Editing a minibinder against a halobacterial output domain-containing protein

The starting design is a helical minibinder of 76 residues. It rests its second helix, the following loop and the start of its third helix against the target, a halobacterial output domain-containing protein.

Target sequence, possibly a single domain of the protein: MGEDTQASDGHGSDLTTIHFQRAYDWSATPPSIATVTALGTVTGIDPTELAIELETTLYDHVDPDALDGLVRDQKPEQVTVSFTFDRYRILFEGDELTVRSHDR

Starting design: MSEEERMREAYEEAVERVRRKFEELSPEDRERMREEVERKGEEALIASRHFGPGSPAARRQYRELEELEKKLEKLQ

A model of the two together, with the target as the first chain:
Amino acid sequence: MGEDTQASDGHGSDLTTIHFQRAYDWSATPPSIATVTALGTVTGIDPTELAIELETTLYDHVDPDALDGLVRDQKPEQVTVSFTFDRYRILFEGDELTVRSHDR
Amino acid sequence: MSEEERMREAYEEAVERVRRKFEELSPEDRERMREEVERKGEEALIASRHFGPGSPAARRQYRELEELEKKLEKLQ
Repeated sequence: MGEDTQASDGHGSDLTTIHFQRAYDWSATPPSIATVTALGTVTGIDPTELAIELETTLYDHVDPDALDGLVRDQKPEQVTVSFTFDRYRILFEGDELTVRSHDR
Repeated sequence: MSEEERMREAYEEAVERVRRKFEELSPEDRERMREEVERKGEEALIASRHFGPGSPAARRQYRELEELEKKLEKLQ
């Protein structure tokens, strides 16, 4: 018997797992770069080898220049950006990047 | 060799040039510059492979790597 696990999450409605969540200074790190490095952390794959190992690139899912413009060049508190990368959901909200996935 | 492959090789070569110049720095300068050199090298390879080496986002990373190379040359 887990402590509060059964009582708090026994509904089956909590279908996402947060794999990564971190605050950034977007003037220092481009959101496009942060996405790839976060996916490297989540997958355990060297970010420079991710495209080969996953057989997909960030560009296949979102325009990196458009992403950077929306998140970095606007006031981050006024913009929320979400998109899917492979089986992950990527969320930019304020200065935070979140990577979620559904594990079934 | 395709143009895209040639362009990716340019990123790899630039990363290698920066690493060599970094290794030639004094111990104090290496300690100070290590994080930036590692980060910019990684970011350039990420950009060339995930954004396309000719894309504006990747070209910005390449320029930043070249600026880092010039910075290291001044420390030598």

All structures and outcomes here come from computation rather than experiment.

At the center of the interface, binder Ile46 lies against target Ile33, Val36 and Pro47, while binder Phe51 covers target Ser32, Ile33, Leu58 and Pro64. Binder His50 adds packing and hydrogen bonds to the target backbone. Around this largely nonpolar core, binder Arg49 forms a salt bridge with target Glu49, and binder Arg60 forms one with target Asp65.

Each variant is made from the baseline, meaning the best design so far. Edits are always in the binder, and target residues are identified as such.

1. The first variant has phenylalanine in place of Ile46, which contacts target Ile33, Val36 and Pro47. It is predicted to show far weaker binding than the baseline. No reliable binding arrangement emerges, so its contacts are unknown. A site suited to a branched aliphatic side chain may lack room for an aromatic ring. Ile46 stays.

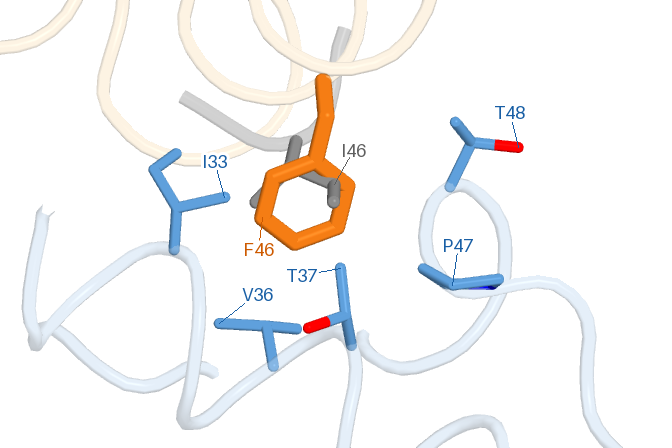
Phenylalanine in place of Ile46 near target Ile33, Val36 and Pro47, with the old side chain gray, the new one orange and target residues blue. Dashes in these pictures mark polar contacts in a single prediction; only those that persist from model to model count as bonds in the text.

2. Arginine goes in place of both Lys40 and Pro56, and glutamate in place of Arg60. Lys40 has no lasting target contact, Pro56 rests on target Asp65, and Arg60 pairs with that aspartate while lying near target Arg72. With these edits, the modelled complex seems more tightly bound. Glu60 forms a salt bridge with target Arg72, the Arg56 backbone hydrogen-bonds to target Asp65, and Arg40 remains unengaged. Turning a repulsion into an attraction is a plausible cause, although no edit is tested alone. All three enter the baseline.

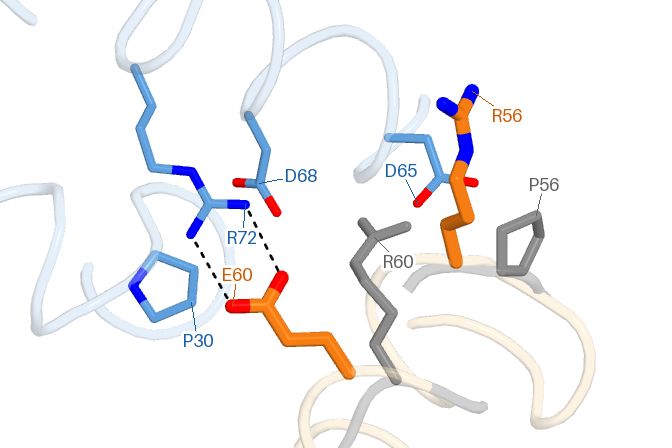
Glutamate in place of Arg60 and arginine in place of Pro56, with target Asp65, Asp68 and Arg72.

3. This variant carries tyrosine in place of Ala57, whose backbone hydrogen-bonds to target Asp65, and alanine in place of Gln61, which in the baseline touches target Ile33. The pair seems to diminish predicted affinity sharply. Tyr57 hydrogen-bonds to target Ser32, Asp68 and the Pro64 backbone, but positions 46 and 61 lose target Ile33, and the Glu60 salt bridge breaks. The ring's new contacts may come at the expense of better ones, or the loss of glutamine may be responsible. Neither edit is kept.

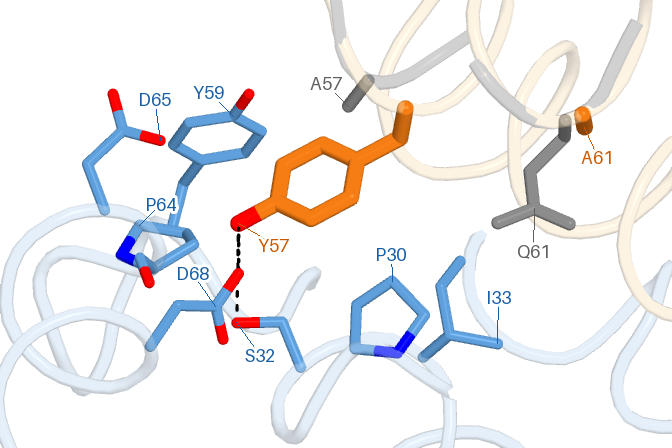
Tyrosine in place of Ala57 and alanine in place of Gln61, with the old binder overlaid on the new pose near target Ser32, Ile33, Pro64 and Asp68.

4. Asparagine in place of Gln61 shortens a side chain that lies against target Ile33. The resulting complex is predicted to bind much less tightly than the baseline. Asn61 makes no stable contact, and Glu60 again parts from target Arg72. Because the amide is preserved, reach appears to matter here. Gln61 is retained.

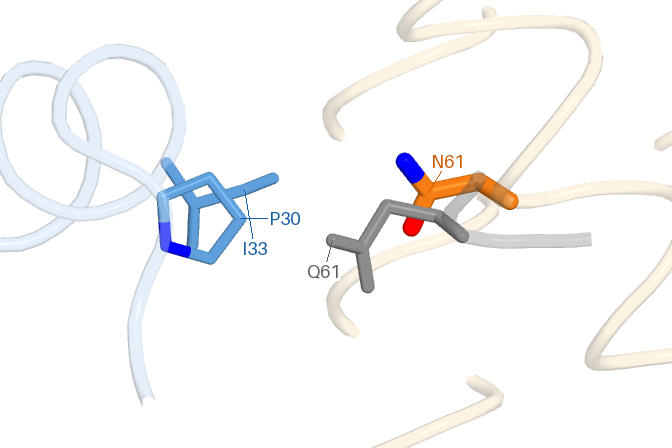
Asparagine in place of Gln61, beside target Pro30 and Ile33.

5. Alanine in place of Arg34 and valine in place of Gly41 alter second-helix positions with no regular target partner. The computed association seems to hold. Neither new residue engages the target, which probably explains the tolerance, and the baseline is unchanged.

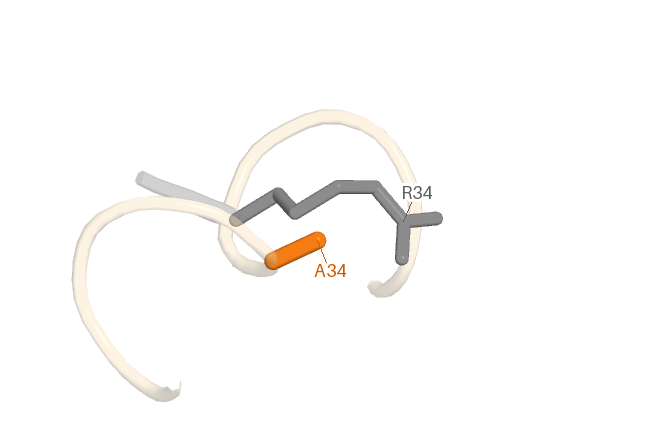
Alanine in place of Arg34, with no target residue near enough to draw.

6. Lysine goes in place of Gly52, a loop residue without a consistent target contact. The edit seems to help predicted binding. Lys52 lies against target Tyr59, and its methylene chain presumably offers the aromatic ring a packing surface that glycine cannot. Lys52 joins the baseline.

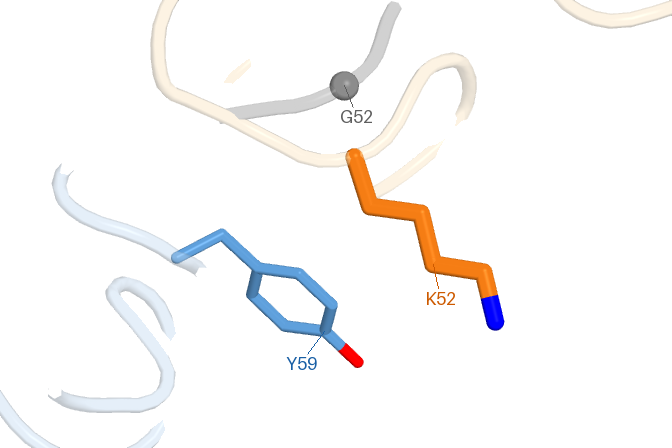
Lysine in place of Gly52, beside target Tyr59.

7. This variant combines valine in place of Gly41, lysine in place of Glu66 and alanine in place of Leu75, all at positions outside the contact surface. It is expected to show binding on par with the baseline. The replacements also find no target partner, consistent with their lack of effect, and none is carried forward.

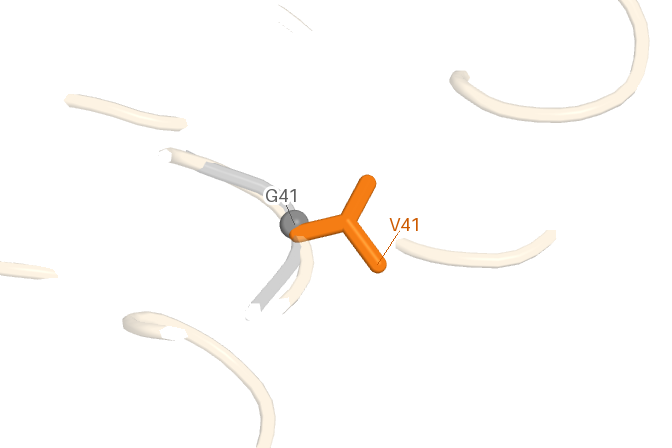
Valine in place of Gly41, with no target residue within drawing range.

8. Leucine goes in place of Arg49, isoleucine in place of Phe51 and lysine in place of Arg56. Arg49 bonds to target Glu49 and the target Thr48 backbone, Phe51 covers target Ser32, Ile33 and Pro64, and the Arg56 backbone bonds to target Asp65. The modelled complex seems far more loosely bound. Leu49 merely rests on target Thr48, Ile51 keeps only target Pro64, and Lys56 preserves the backbone bond. Lost polar bonds and reduced nonpolar coverage could both contribute. The edits are discarded.

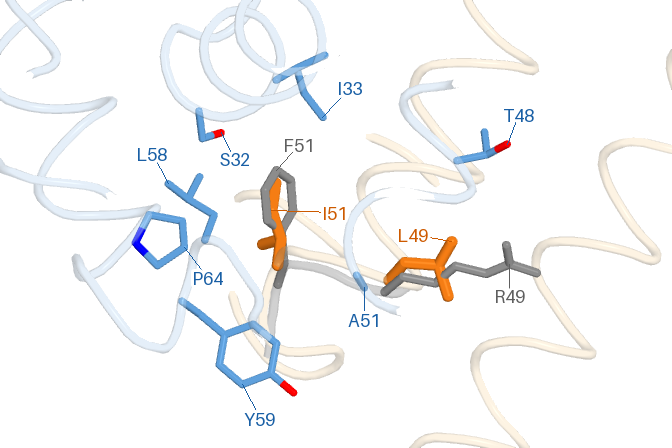
Isoleucine in place of Phe51 and leucine in place of Arg49, with target Ser32, Ile33, Thr48 and Pro64.

9. Aspartate in place of Glu64 shortens an acidic residue that has no persistent target contact. The edit seems to leave predicted affinity intact, probably because Asp64 is equally unengaged. Elsewhere, a baseline hydrogen bond from binder Arg39 to the target Ala28 backbone disappears without evident cost. The baseline stands.

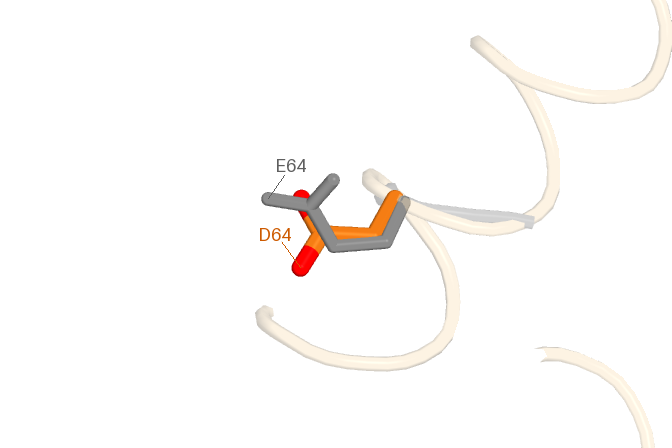
Aspartate in place of Glu64, with no target residue close enough to show.

10. Tyrosine goes in place of Arg39, the donor of that bond to target Ala28. This complex is predicted to bind less tightly than the baseline. Tyr39 only grazes target Thr29. Since variant 9 loses the same bond harmlessly, the bond alone is an incomplete explanation, and arginine's charge or flexibility may also count. Arg39 stays.

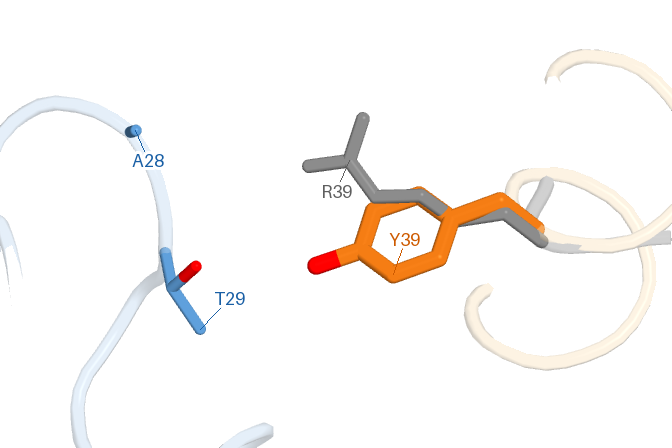
Tyrosine in place of Arg39, near target Ala28 and Thr29.

11. Glutamine in place of Glu43 and methionine in place of Gln61 change residues that both lean on target Ile33. The computed association seems to deteriorate greatly. Both replacements keep that contact and Met61 adds target Pro30, while Arg39 loses its bond to target Ala28. These contacts do not explain so large a drop, and neither edit is adopted.

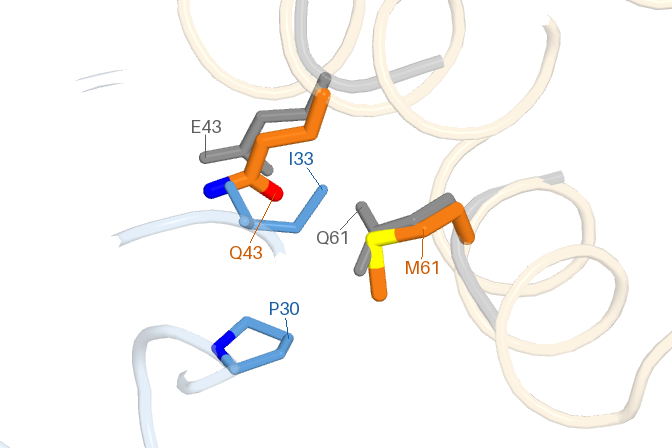
Methionine in place of Gln61 and glutamine in place of Glu43, with target Pro30 and Ile33.

12. Serine goes in place of Leu45, which sits against target Thr48. The edit seems to hurt predicted binding. Ser45 still meets the threonine, but Arg49 and Arg39 lose their hydrogen bonds to the target backbone. Leucine's larger nonpolar surface may help seat the second helix, and it is retained.

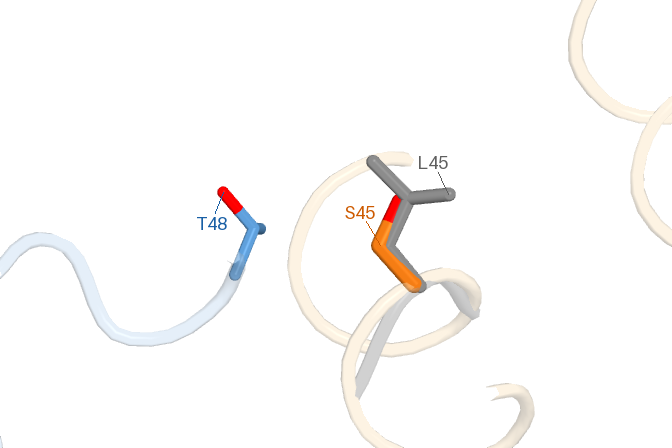
Serine in place of Leu45, beside target Thr48.

13. This variant has lysine in place of His50 and glutamate in place of Ala57. His50 nestles among target Val36, Leu50, Ala51, Thr57 and Leu58 and bonds to the target backbone, while the Ala57 backbone bonds to target Asp65. The variant is expected to show much weaker binding than the baseline, and no dependable model of the complex results. Burying a charge at position 50, or placing an acid beside target Asp65, could each be costly. Both edits are dropped.

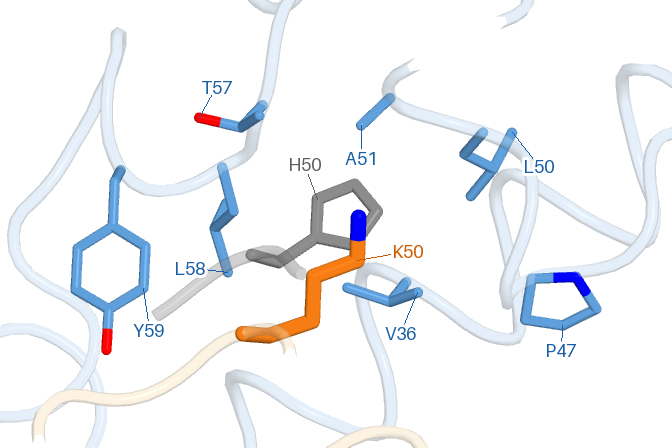
Lysine in place of His50, among target Val36, Leu50, Ala51, Leu58 and Tyr59.

14. Arginine in place of Glu64 reverses the charge of a residue with no settled target partner. The modelled complex seems more tightly bound. Arg64 hydrogen-bonds to the backbone of target Ser27 and Ala28. Unlike glutamate or aspartate, arginine has a long side chain that can donate to carbonyl oxygens, a benefit that apparently outweighs its proximity to target Arg72. Arg64 enters the baseline.

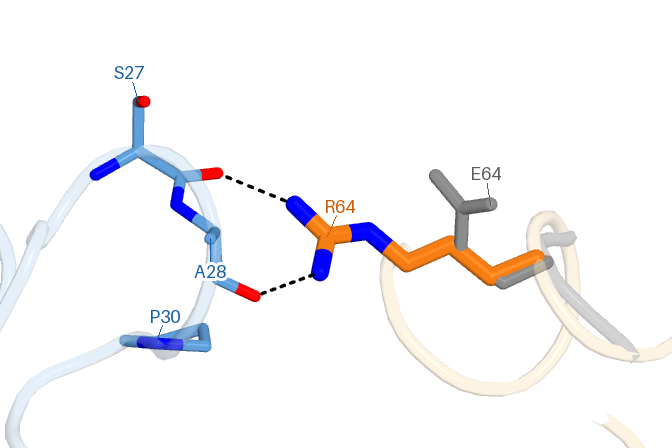
Arginine in place of Glu64, near target Ser27, Ala28 and Pro30.

15. Glutamate goes in place of Lys52, which touches target Tyr59, and phenylalanine in place of Gln61, which touches target Ile33. The pair seems to diminish predicted affinity severely. Both contacts persist, Glu52 adds a hydrogen bond to the tyrosine, and Phe61 reaches target Pro30. However, Arg39 loses its bonds to target Ala28 and Thr29, and binder His50 loses target Leu50. The bulky ring may shift the binder, although the charge reversal could also be responsible. Neither edit is kept.

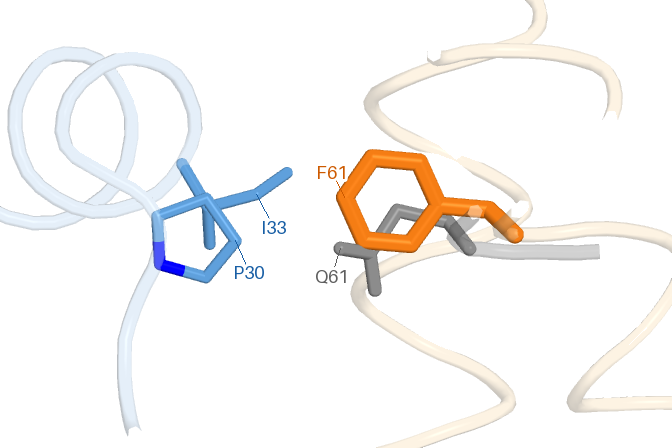
Phenylalanine in place of Gln61, beside target Pro30 and Ile33.

16. This variant has glutamine in place of Glu43, lysine in place of Arg56 and alanine in place of Leu75. Glu43 meets target Ile33, the Arg56 backbone bonds to target Asp65, and Leu75 is unengaged. The complex is predicted to bind less tightly than the baseline. Contacts at the edited positions are unchanged, though Arg39 again releases target Ala28 and Thr29, and the cause is unclear. The steeper drop in variant 11, which shares Gln43, hints that Met61 carries a cost of its own. The baseline stands.

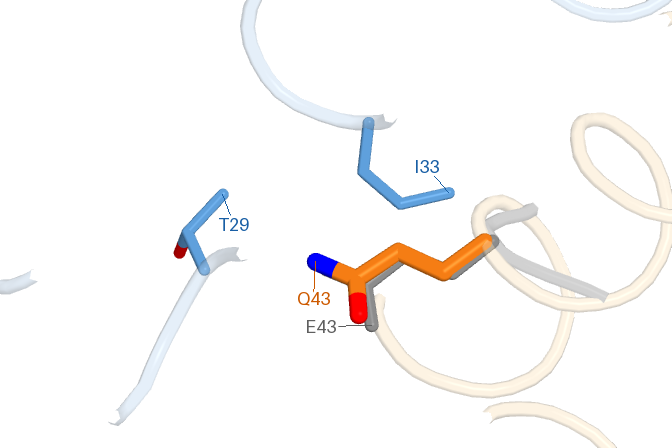
Glutamine in place of Glu43, near target Thr29 and Ile33.

17. Glutamine goes in place of His50, which fills the site around target Val36 and Leu58, and arginine in place of Lys74, which lies outside the interface. The computed association seems to improve. Gln50 has fewer packing partners but keeps target Val36 and the hydrogen bonds to the backbone of target Leu58 and Tyr59. Ile46 gains contact with target Thr48, and Arg56 settles against target Asp65. A flexible, neutral amide may allow closer seating. Arg74 remains unengaged, but its contribution cannot be separated, and both edits are carried forward.

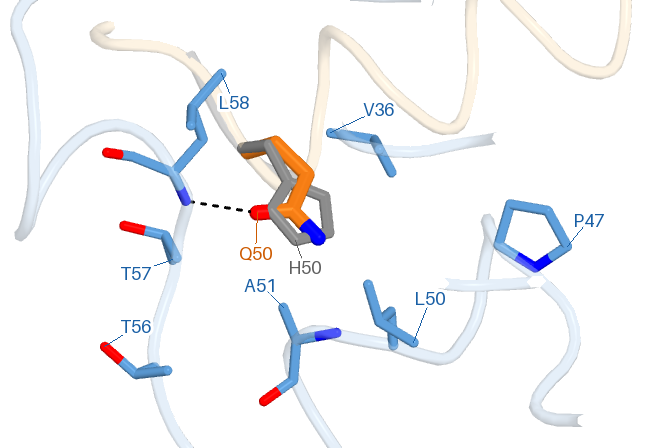
Glutamine in place of His50, among target Val36, Leu50, Ala51 and Leu58.

18. Valine goes in place of Arg49, which bonds to target Thr48 and Glu49, and glutamine in place of Phe51, which covers target Ser32, Ile33, Leu58 and Pro64. The modelled complex seems much more loosely bound. Val49 only brushes the target. Gln51 hydrogen-bonds to target Ser32 but keeps only target Pro64 as a packing partner. As in variant 8, the salt bridge and the aromatic ring vanish together, so either loss may dominate. The edits are discarded.

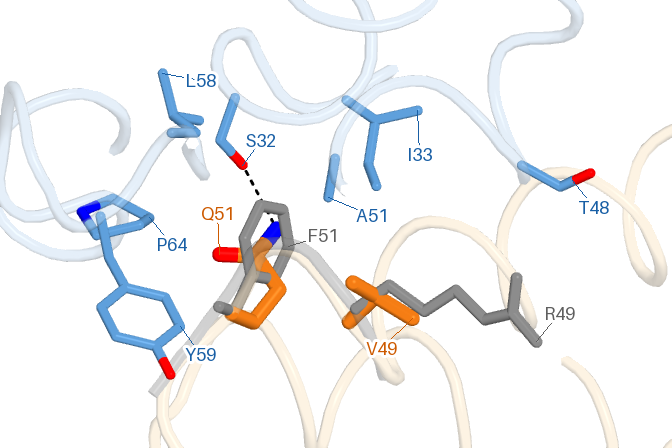
Glutamine in place of Phe51 and valine in place of Arg49, with target Ser32, Ile33, Thr48 and Pro64.

19. Leucine in place of Glu42 removes a negative charge near target Asp46. The edit seems not to matter for predicted binding. Leu42 makes only glancing contact with target Thr48, which now packs with Arg49 instead of Ile46. The original repulsion is probably mild, perhaps screened by water, and Glu42 stays.

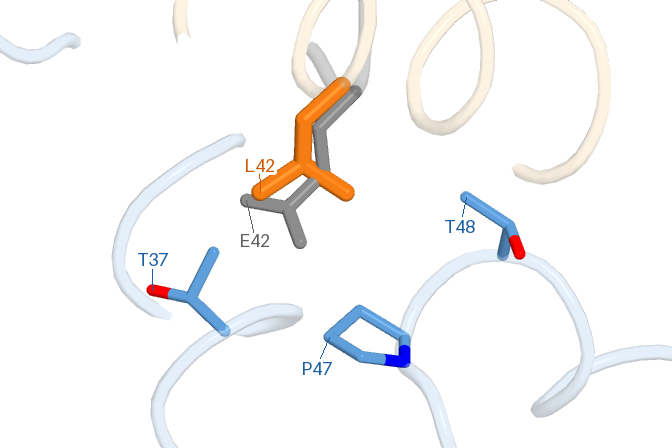
Leucine in place of Glu42, near target Thr37, Pro47 and Thr48.

The best design overall is variant 17: MSEEERMREAYEEAVERVRRKFEELSPEDRERMREEVERRGEEALIASRQFKPGSRAAREQYRRLEELEKKLERLQ

It differs from the start by Arg40, Gln50, Lys52, Arg56, Glu60, Arg64 and Arg74. Its interface is modelled with confidence, and its predicted binding is far stronger than that of the starting design.

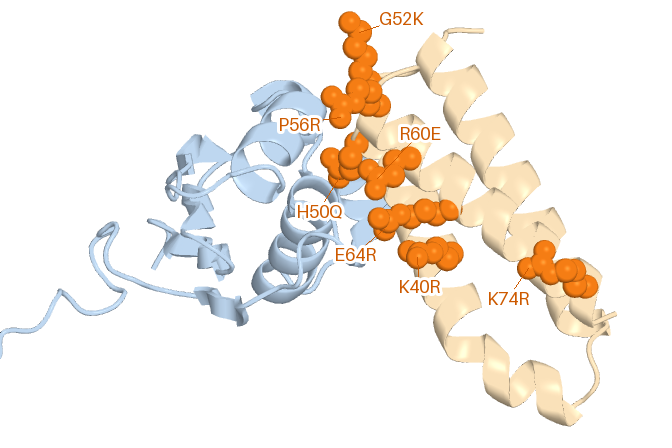
The whole final complex, with the target pale blue, the binder pale orange and the side chains that differ from the start as orange spheres.

Against this target, the predictions favor a closely fitted nonpolar core: isoleucine at binder position 46 against target Ile33, Val36 and Pro47, and leucine at 45 against target Thr48. They also favor keeping Phe51 over target Ile33 and Pro64, and Arg49 paired with target Glu49, although these two are only ever changed together. Position 50 suits a neutral polar side chain that bonds to the target backbone. At 61, every variant lacking glutamine fares much worse, suggesting that both length and polarity count, though only asparagine is tested alone.

Around the core, the predictions favor long, basic side chains: arginines at 39 and 64 reaching the target loop from Ser27 to Thr29, and lysine at 52 along target Tyr59. Glutamate at 60 facing target Arg72 is favored as part of a combination that includes Arg56. Positions 34, 41, 42, 66 and 75 appear to tolerate the replacements tried. The edits to avoid are phenylalanine at 46, serine at 45, tyrosine at 39 and shortening of Gln61. Combined edits also counsel caution with lysine at 50, glutamine at 43, and bulky or acidic residues at 57, since added contacts do not reliably improve predicted binding and may displace those already in place.